Mutating a minibinder against Weissella NrdI

The target is NrdI from Weissella, the class Ib ribonucleoside-diphosphate reductase assembly flavoprotein.

Target sequence: MKMPIHLLYTSISGNTHSFIEKLTAYAETQGRVTFTPIEVSDATPDIIEDAPFFVFVPTYLDGGNGIDNGVFEILTDCLREQLEIPENQQHLLGIIGSGNKNFNAQYILTARRYALQFNVPLIANYELRGTPTDVERVYNAIQQRLEEIK

Starting minibinder sequence: SREELEQRKEELKELRERLKEHAKRMKELIKEFKEALEEFKKNGSRMSKEKKQEQIAFLEETAAGLEAFEEMIYARMAEVAQMQAEVAEALAQ

Modelled complex:
Amino acid sequence: MKMPIHLLYTSISGNTHSFIEKLTAYAETQGRVTFTPIEVSDATPDIIEDAPFFVFVPTYLDGGNGIDNGVFEILTDCLREQLEIPENQQHLLGIIGSGNKNFNAQYILTARRYALQFNVPLIANYELRGTPTDVERVYNAIQQRLEEIK
Amino acid sequence: SREELEQRKEELKELRERLKEHAKRMKELIKEFKEALEEFKKNGSRMSKEKKQEQIAFLEETAAGLEAFEEMIYARMAEVAQMQAEVAEALAQ
Repeated sequence: MKMPIHLLYTSISGNTHSFIEKLTAYAETQGRVTFTPIEVSDATPDIIEDAPFFVFVPTYLDGGNGIDNGVFEILTDCLREQLEIPENQQHLLGIIGSGNKNFNAQYILTARRYALQFNVPLIANYELRGTPTDVERVYNAIQQRLEEIK
Repeated sequence: SREELEQRKEELKELRERLKEHAKRMKELIKEFKEALEEFKKNGSRMSKEKKQEQIAFLEETAAGLEAFEEMIYARMAEVAQMQAEVAEALAQ
């Protein structure tokens, strides 16, 4: 029996959704685990996780070039709010961050802050929609993390 | 034209104010990030000692990057101050 793993995510532009679809399909070809994507939005009621799960968080910050304008998170508060539910924190295994490396020090800043806030590793990152190589690498990072907690 | 210089003057004033607010918020973010990192170092962990050390090193690099970015904001403020001086000189003619 393949082990089902929840992937909680928020997707604003469709990039994260697209990556997770590719990752889920890749996992099916590997035959070891299945991923159950769960999209979180402002309309999503509290989700109570009772088994290990991972979080995919894109980076949206208030500002254009990052120098003239700020570093405040926008659009992803609903995802952070789900993780702030105490029952969920004990089951969160790791964070996967996505962003755009053109933002230099701000690249995947939200995911880095999640790792600190929720005391879990940031296990992988990728840019935008990701490449097929990114999908394989993220899959392997999740597998490695699952082995670590056995 | 004088009209263009007056518009530029107002634009630079607004930019300077946004940079001041940005610098203040960046300083607060850096402080919060560093405090959380120190707490992360003290917390028990659901990861191996080796993995935690890797995460700490990664997050310390993040903090250093944010500090370097803060310095770029100050450098930008200095550039804007120079532009303000140039516009003021032009308007005085």

Every structure and binding effect here is a computed prediction, and none has been measured.

Step 1. In what direction, if any, does the binder mutation L66G move predicted binding? Prediction: Sharply downward. Leu66, on the binder's second helix, rests against target Leu109, and with glycine there the model finds no reliable bound arrangement. Losing the side chain probably costs both a hydrophobic contact and helix stability. The starting design remains the current lead.

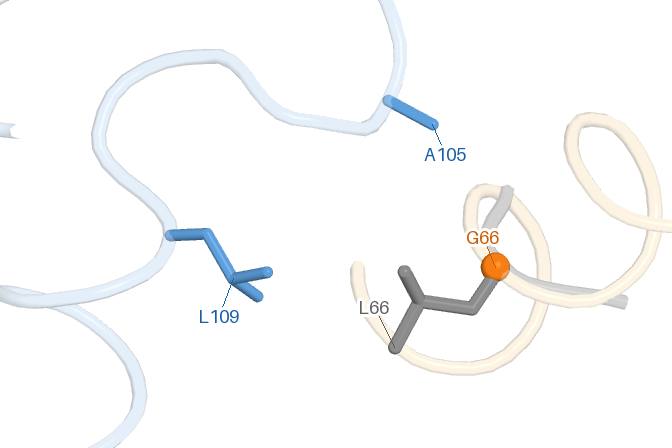
L66G near target Ala105 and Leu109, with the old side chain in gray, the new in orange and target residues in blue. Only one of the repeated predictions is pictured each time, with dashes for its possible hydrogen bonds; the discussion ignores those that don't recur across predictions.

Step 2. Does L37W improve or worsen modelled binding? Prediction: It worsens it greatly. Leu37, on the binder's first helix, touches target Leu116, whereas the tryptophan variant cannot be placed with confidence. The large ring is hydrophobic too, but may not fit.

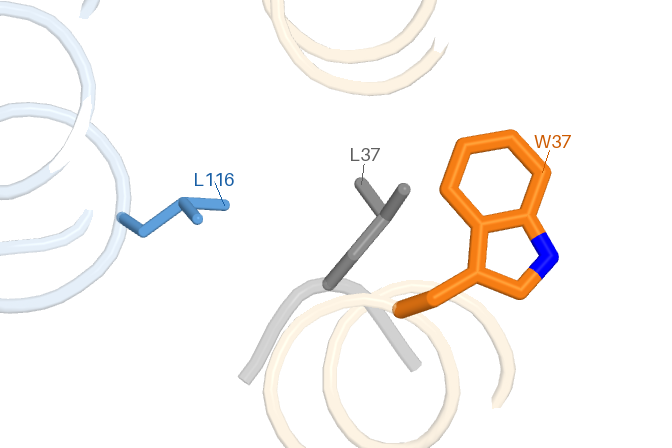
L37W laid onto the earlier design's pose, beside target Leu116.

Step 3. Would H22E disrupt binding? Prediction: No, binding looks undisturbed. His22 in the first helix lies against target Asn69 and hydrogen bonds to its backbone. Glutamate meets target Gly63 instead, while binder Gln55 gains a hydrogen bond to the backbone of target Val120. The trade appears even, and the mutation is not kept.

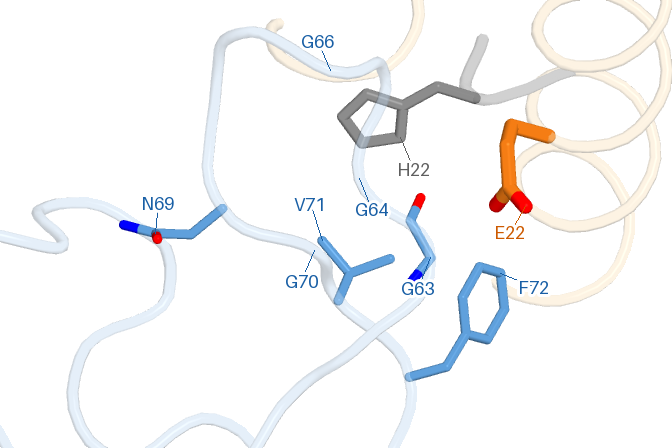
H22E among target residues including Gly63, Asn69 and Val71.

Step 4. Is G44L expected to bind more strongly or more weakly than the current lead? Prediction: Far more weakly. The backbone of Gly44, in the binder's loop, hydrogen bonds to target Asn119. With leucine, no convincing complex emerges, perhaps because the loop accommodates a bulky, branched side chain poorly.

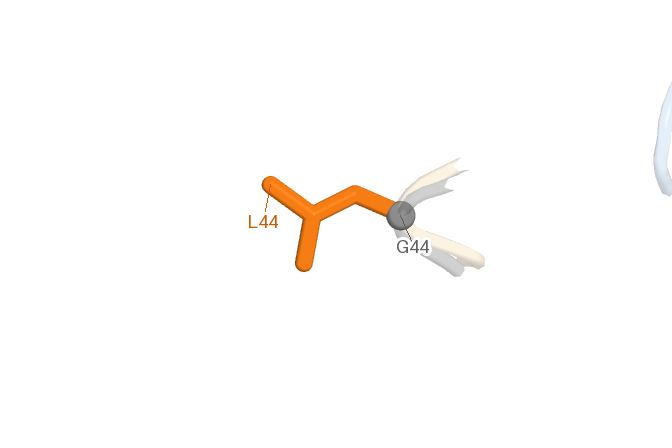
G44L, with no target residue near enough to be drawn.

Step 5. Is F58M bad news for binding? Prediction: No, good news: computed binding rises a great deal. Phe58 in the second helix leans on target Arg112. Methionine keeps that contact and also reaches target Leu122, suggesting that a flexible chain fits here better than a rigid ring. The F58M variant becomes the current lead.

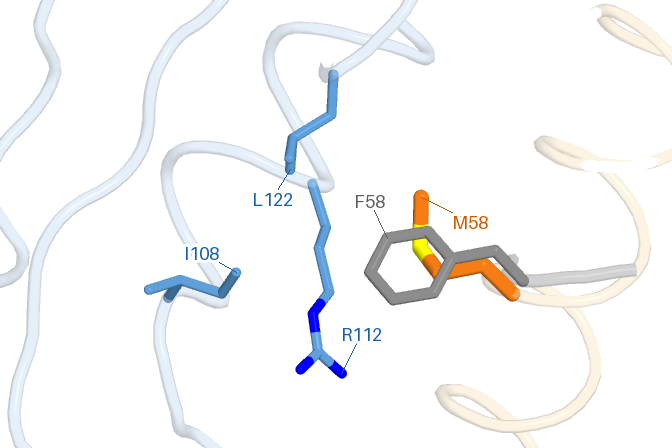
F58M with target Ile108, Arg112 and Leu122.

Step 6. Does the G44P variant bind less or more avidly than the current lead? Prediction: About equally avidly, so glycine stays. Proline preserves the loop's backbone hydrogen bond to target Asn119. Glycine is therefore not essential, at least with Met58 present, and what matters may be a loop shape that allows this bond.

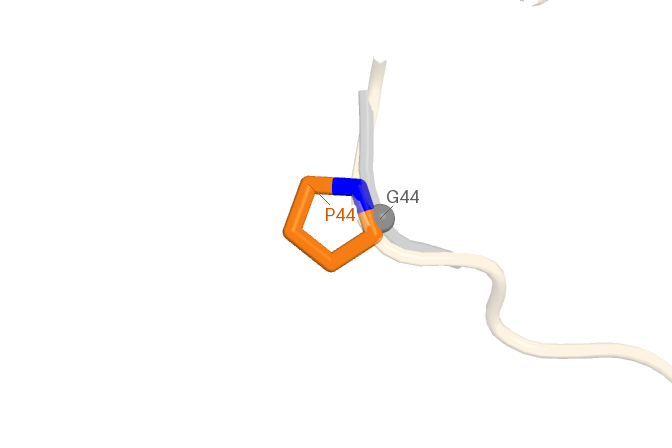
G44P, with no target residue within drawing range.

Step 7. Which way, if any, does R46Q shift predicted binding? Prediction: Neither way; it stays put. Arg46 in the binder's loop hydrogen bonds to the backbones of target Gln89, Gln90 and Leu92. Glutamine loses these but retains the bond from its own backbone to target Arg145. Binder His22 also gains contact and a hydrogen bond with target Asn65, which may compensate. Arginine stays.

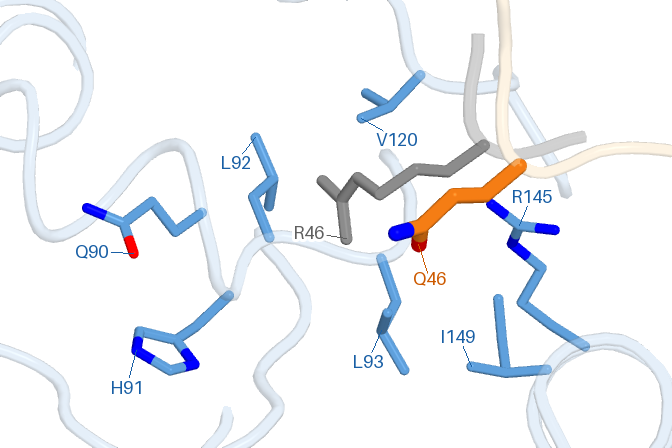
R46Q near target residues including Gln90, Leu92 and Arg145.

Step 8. Does M58Q help or hurt modelled binding? Prediction: Neither; it looks neutral. Binder Met58 contacts target Arg112 and Leu122, while glutamine only grazes Arg112. Elsewhere, binder His22 and Asn43 pick up target Asn65 and Asn119, respectively. Since glutamine does about as well without Leu122, the gain in step 5 may owe more to removing the ring. Methionine stays.

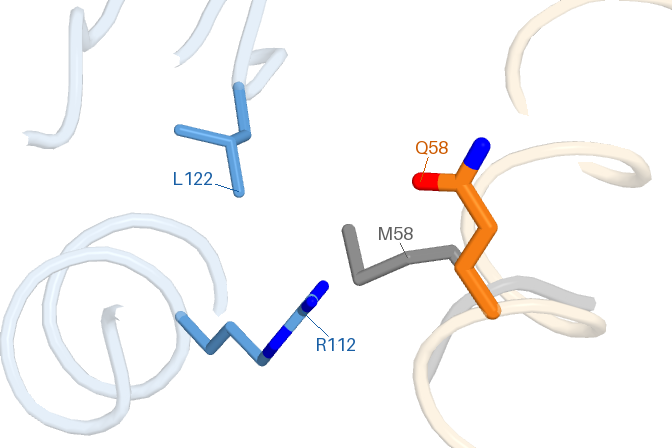
M58Q beside target Arg112 and Leu122.

Step 9. Would L37Y disrupt binding? Prediction: Yes, severely. Binder Leu37 sits against target Leu116, and tyrosine leaves the model without a dependable complex. With tryptophan faring similarly, the likely lesson is that this position lacks room for large aromatics.

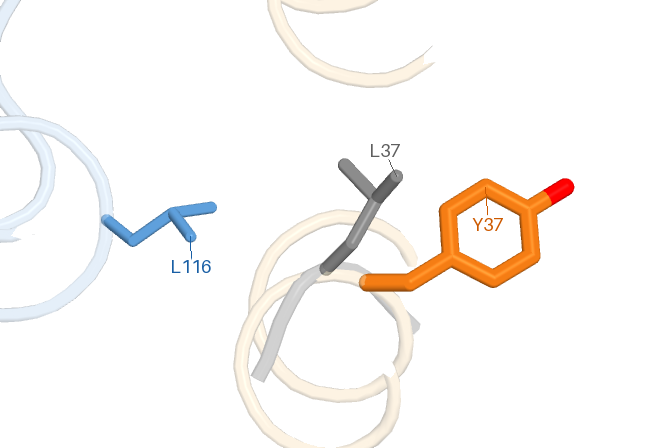
L37Y laid onto the earlier design's pose, next to target Leu116.

Step 10. Is A36L a stronger or weaker predicted binder than the current lead? Prediction: Weaker. Alanine and leucine at this first-helix position both touch target Leu116, and binder His22 and Gln55 even add contacts with target Val71 and Val120. The contacts do not explain the drop, though crowding is plausible.

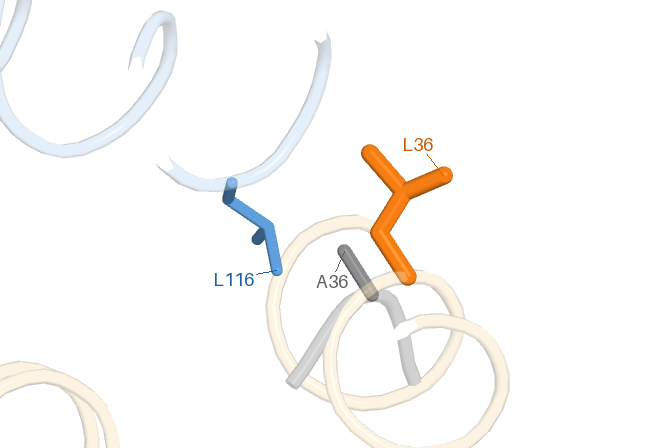
A36L beside target Leu116.

Step 11. Does L15E spell trouble for binding? Prediction: No, it is neutral news. Leu15 in the first helix touches target Ile67, while glutamate finds no lasting partner. Binder Arg76 also loses its contact with Ile67 and its salt bridge to target Asp68. These interactions seem to contribute little, and the current lead is unchanged.

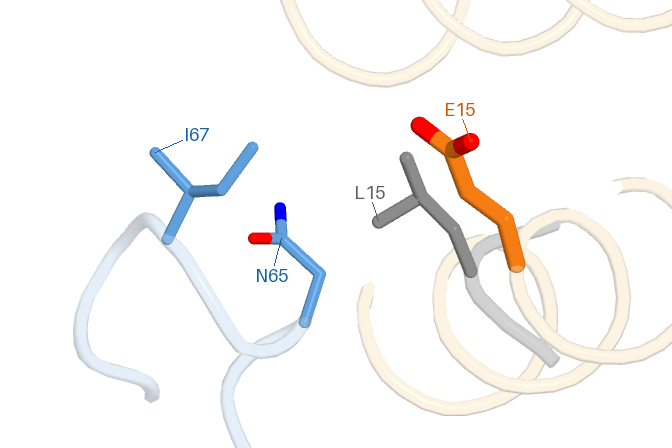
L15E near target Asn65 and Ile67.

Step 12. Is L59H expected to bind less or more avidly than the current lead? Prediction: More avidly. Like leucine, histidine at this second-helix position lies against target Arg112 and Leu116. Binder His22 gains contact and a hydrogen bond with target Asn65, and binder Arg25 bonds to the backbone of target Gly63. Meanwhile, binder Met58 lets go of target Arg112, and binder Arg76 of target Ile67. A polar ring may suit the neighbouring arginine better, or the benefit may come from the shifts elsewhere. L59H joins F58M in the current lead.

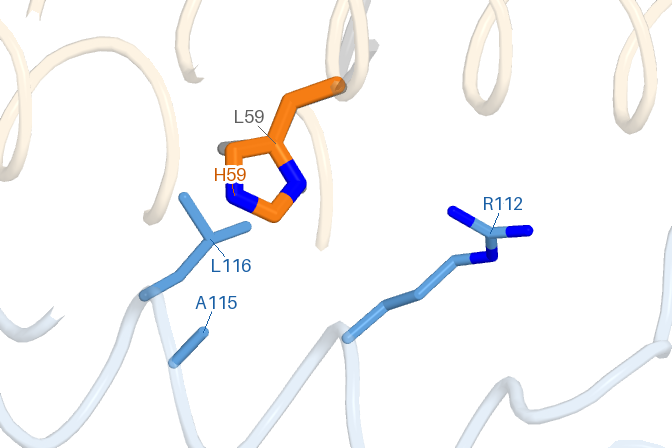
L59H with target Arg112, Ala115 and Leu116.

Step 13. In what direction does L29I move computed binding? Prediction: None to speak of. Leu29 in the first helix spans target Val71, Leu109 and Arg113, whereas isoleucine reaches only Val71. Binder Arg25 loses target Gly63, but binder His22 gains target Gly70 and binder Phe33 gains target Arg112, possibly evening things out. Leucine stays.

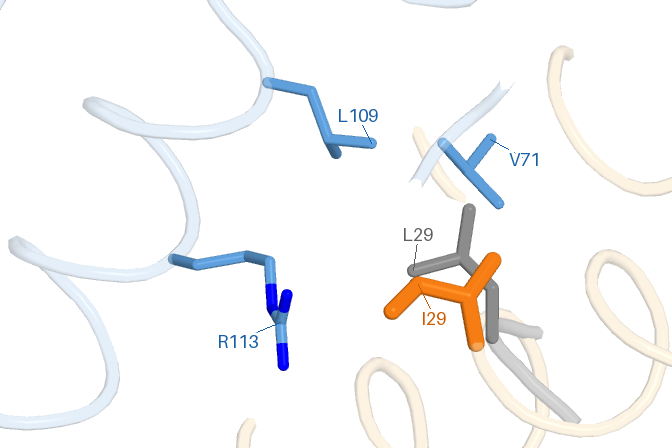
L29I with target Val71, Leu109 and Arg113.

Step 14. Does L19T improve or worsen predicted binding? Prediction: Neither. Leu19 in the first helix rests on target Asn65, and threonine hydrogen bonds to it instead. Binder His22 loses its own bond to Asn65, while binder Ile73 meets target Asp68. One hydrogen bond seems to substitute for another, and the mutation is not kept.

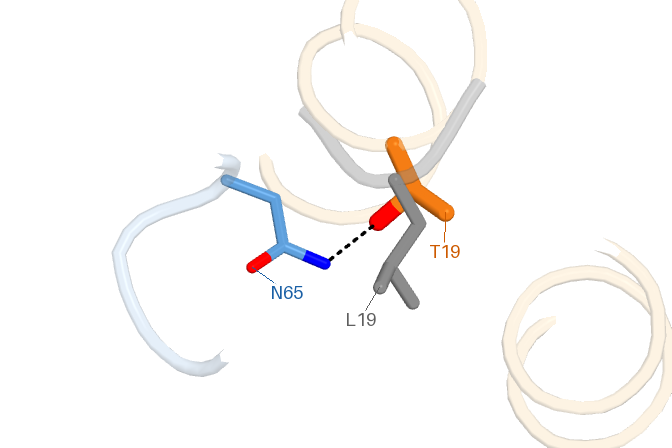
L19T beside target Asn65.

Step 15. Would F33D disrupt binding? Prediction: Yes, modelled binding falls. Phe33 in the first helix covers target Leu109, Arg113 and Leu116, while aspartate merely brushes the last two. Binder Arg18 loses its hold on target Asn65, and binder His22 its hydrogen bond there; new contacts with target Gly63, Phe72 and Arg112 do not make up the difference. A short, charged side chain probably suits this leucine-rich patch poorly, even with an arginine nearby.

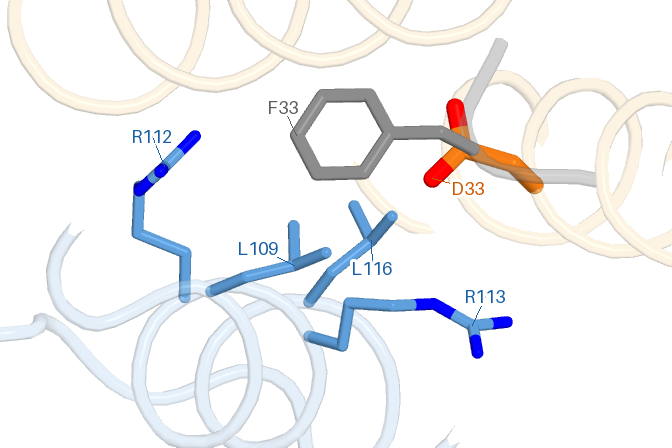
F33D with target Leu109, Arg112, Arg113 and Leu116.

Step 16. Is E32A a stronger or weaker predicted binder than the current lead? Prediction: Neither, about on par. Glu32 in the first helix forms a salt bridge with target Arg113, which alanine hardly reaches. The bridge may be worth little, as is common when water competes for the charges. Glutamate stays.

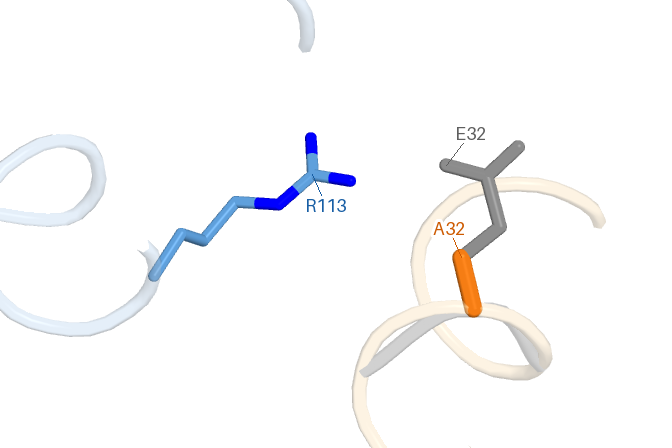
E32A beside target Arg113.

The best design overall is F58M/L59H. It is predicted to bind far better than the start, and its interface is modelled with confidence.

Final sequence: SREELEQRKEELKELRERLKEHAKRMKELIKEFKEALEEFKKNGSRMSKEKKQEQIAMHEETAAGLEAFEEMIYARMAEVAQMQAEVAEALAQ

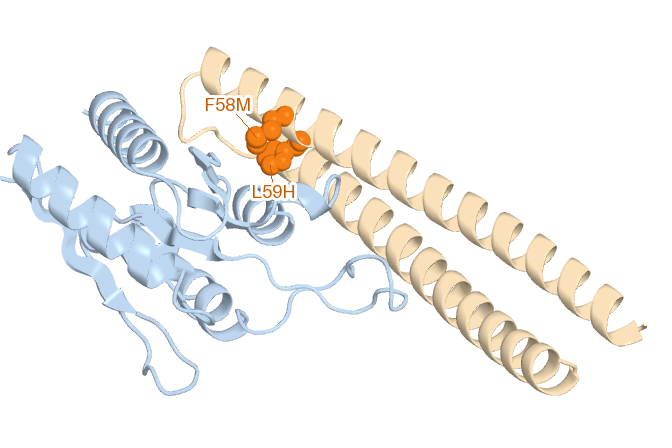
The final complex, with the target in pale blue, the binder in pale orange and the side chains of F58M/L59H as orange spheres.

What does NrdI want from a binder? The predictions favor a closely fitted hydrophobic surface against the target helix bearing Leu109, Arg112, Arg113 and Leu116. On the binder, that means a large nonpolar side chain like Phe33, a small one like Ala36, and leucines at 37 and 66. They also favor a flexible methionine or glutamine at 58, histidine over leucine at 59, and glycine or proline at 44, whose backbone bonds to target Asn119.

The choices to avoid, by these predictions, are aspartate at binder position 33, leucine at 36 or 44, large aromatics at 37, phenylalanine at 58 and glycine at 66. Binder positions 15, 19, 22, 29, 32 and 46 each tolerate the one replacement tried, suggesting that fit against the target helix matters more than any single salt bridge or side-chain hydrogen bond tested.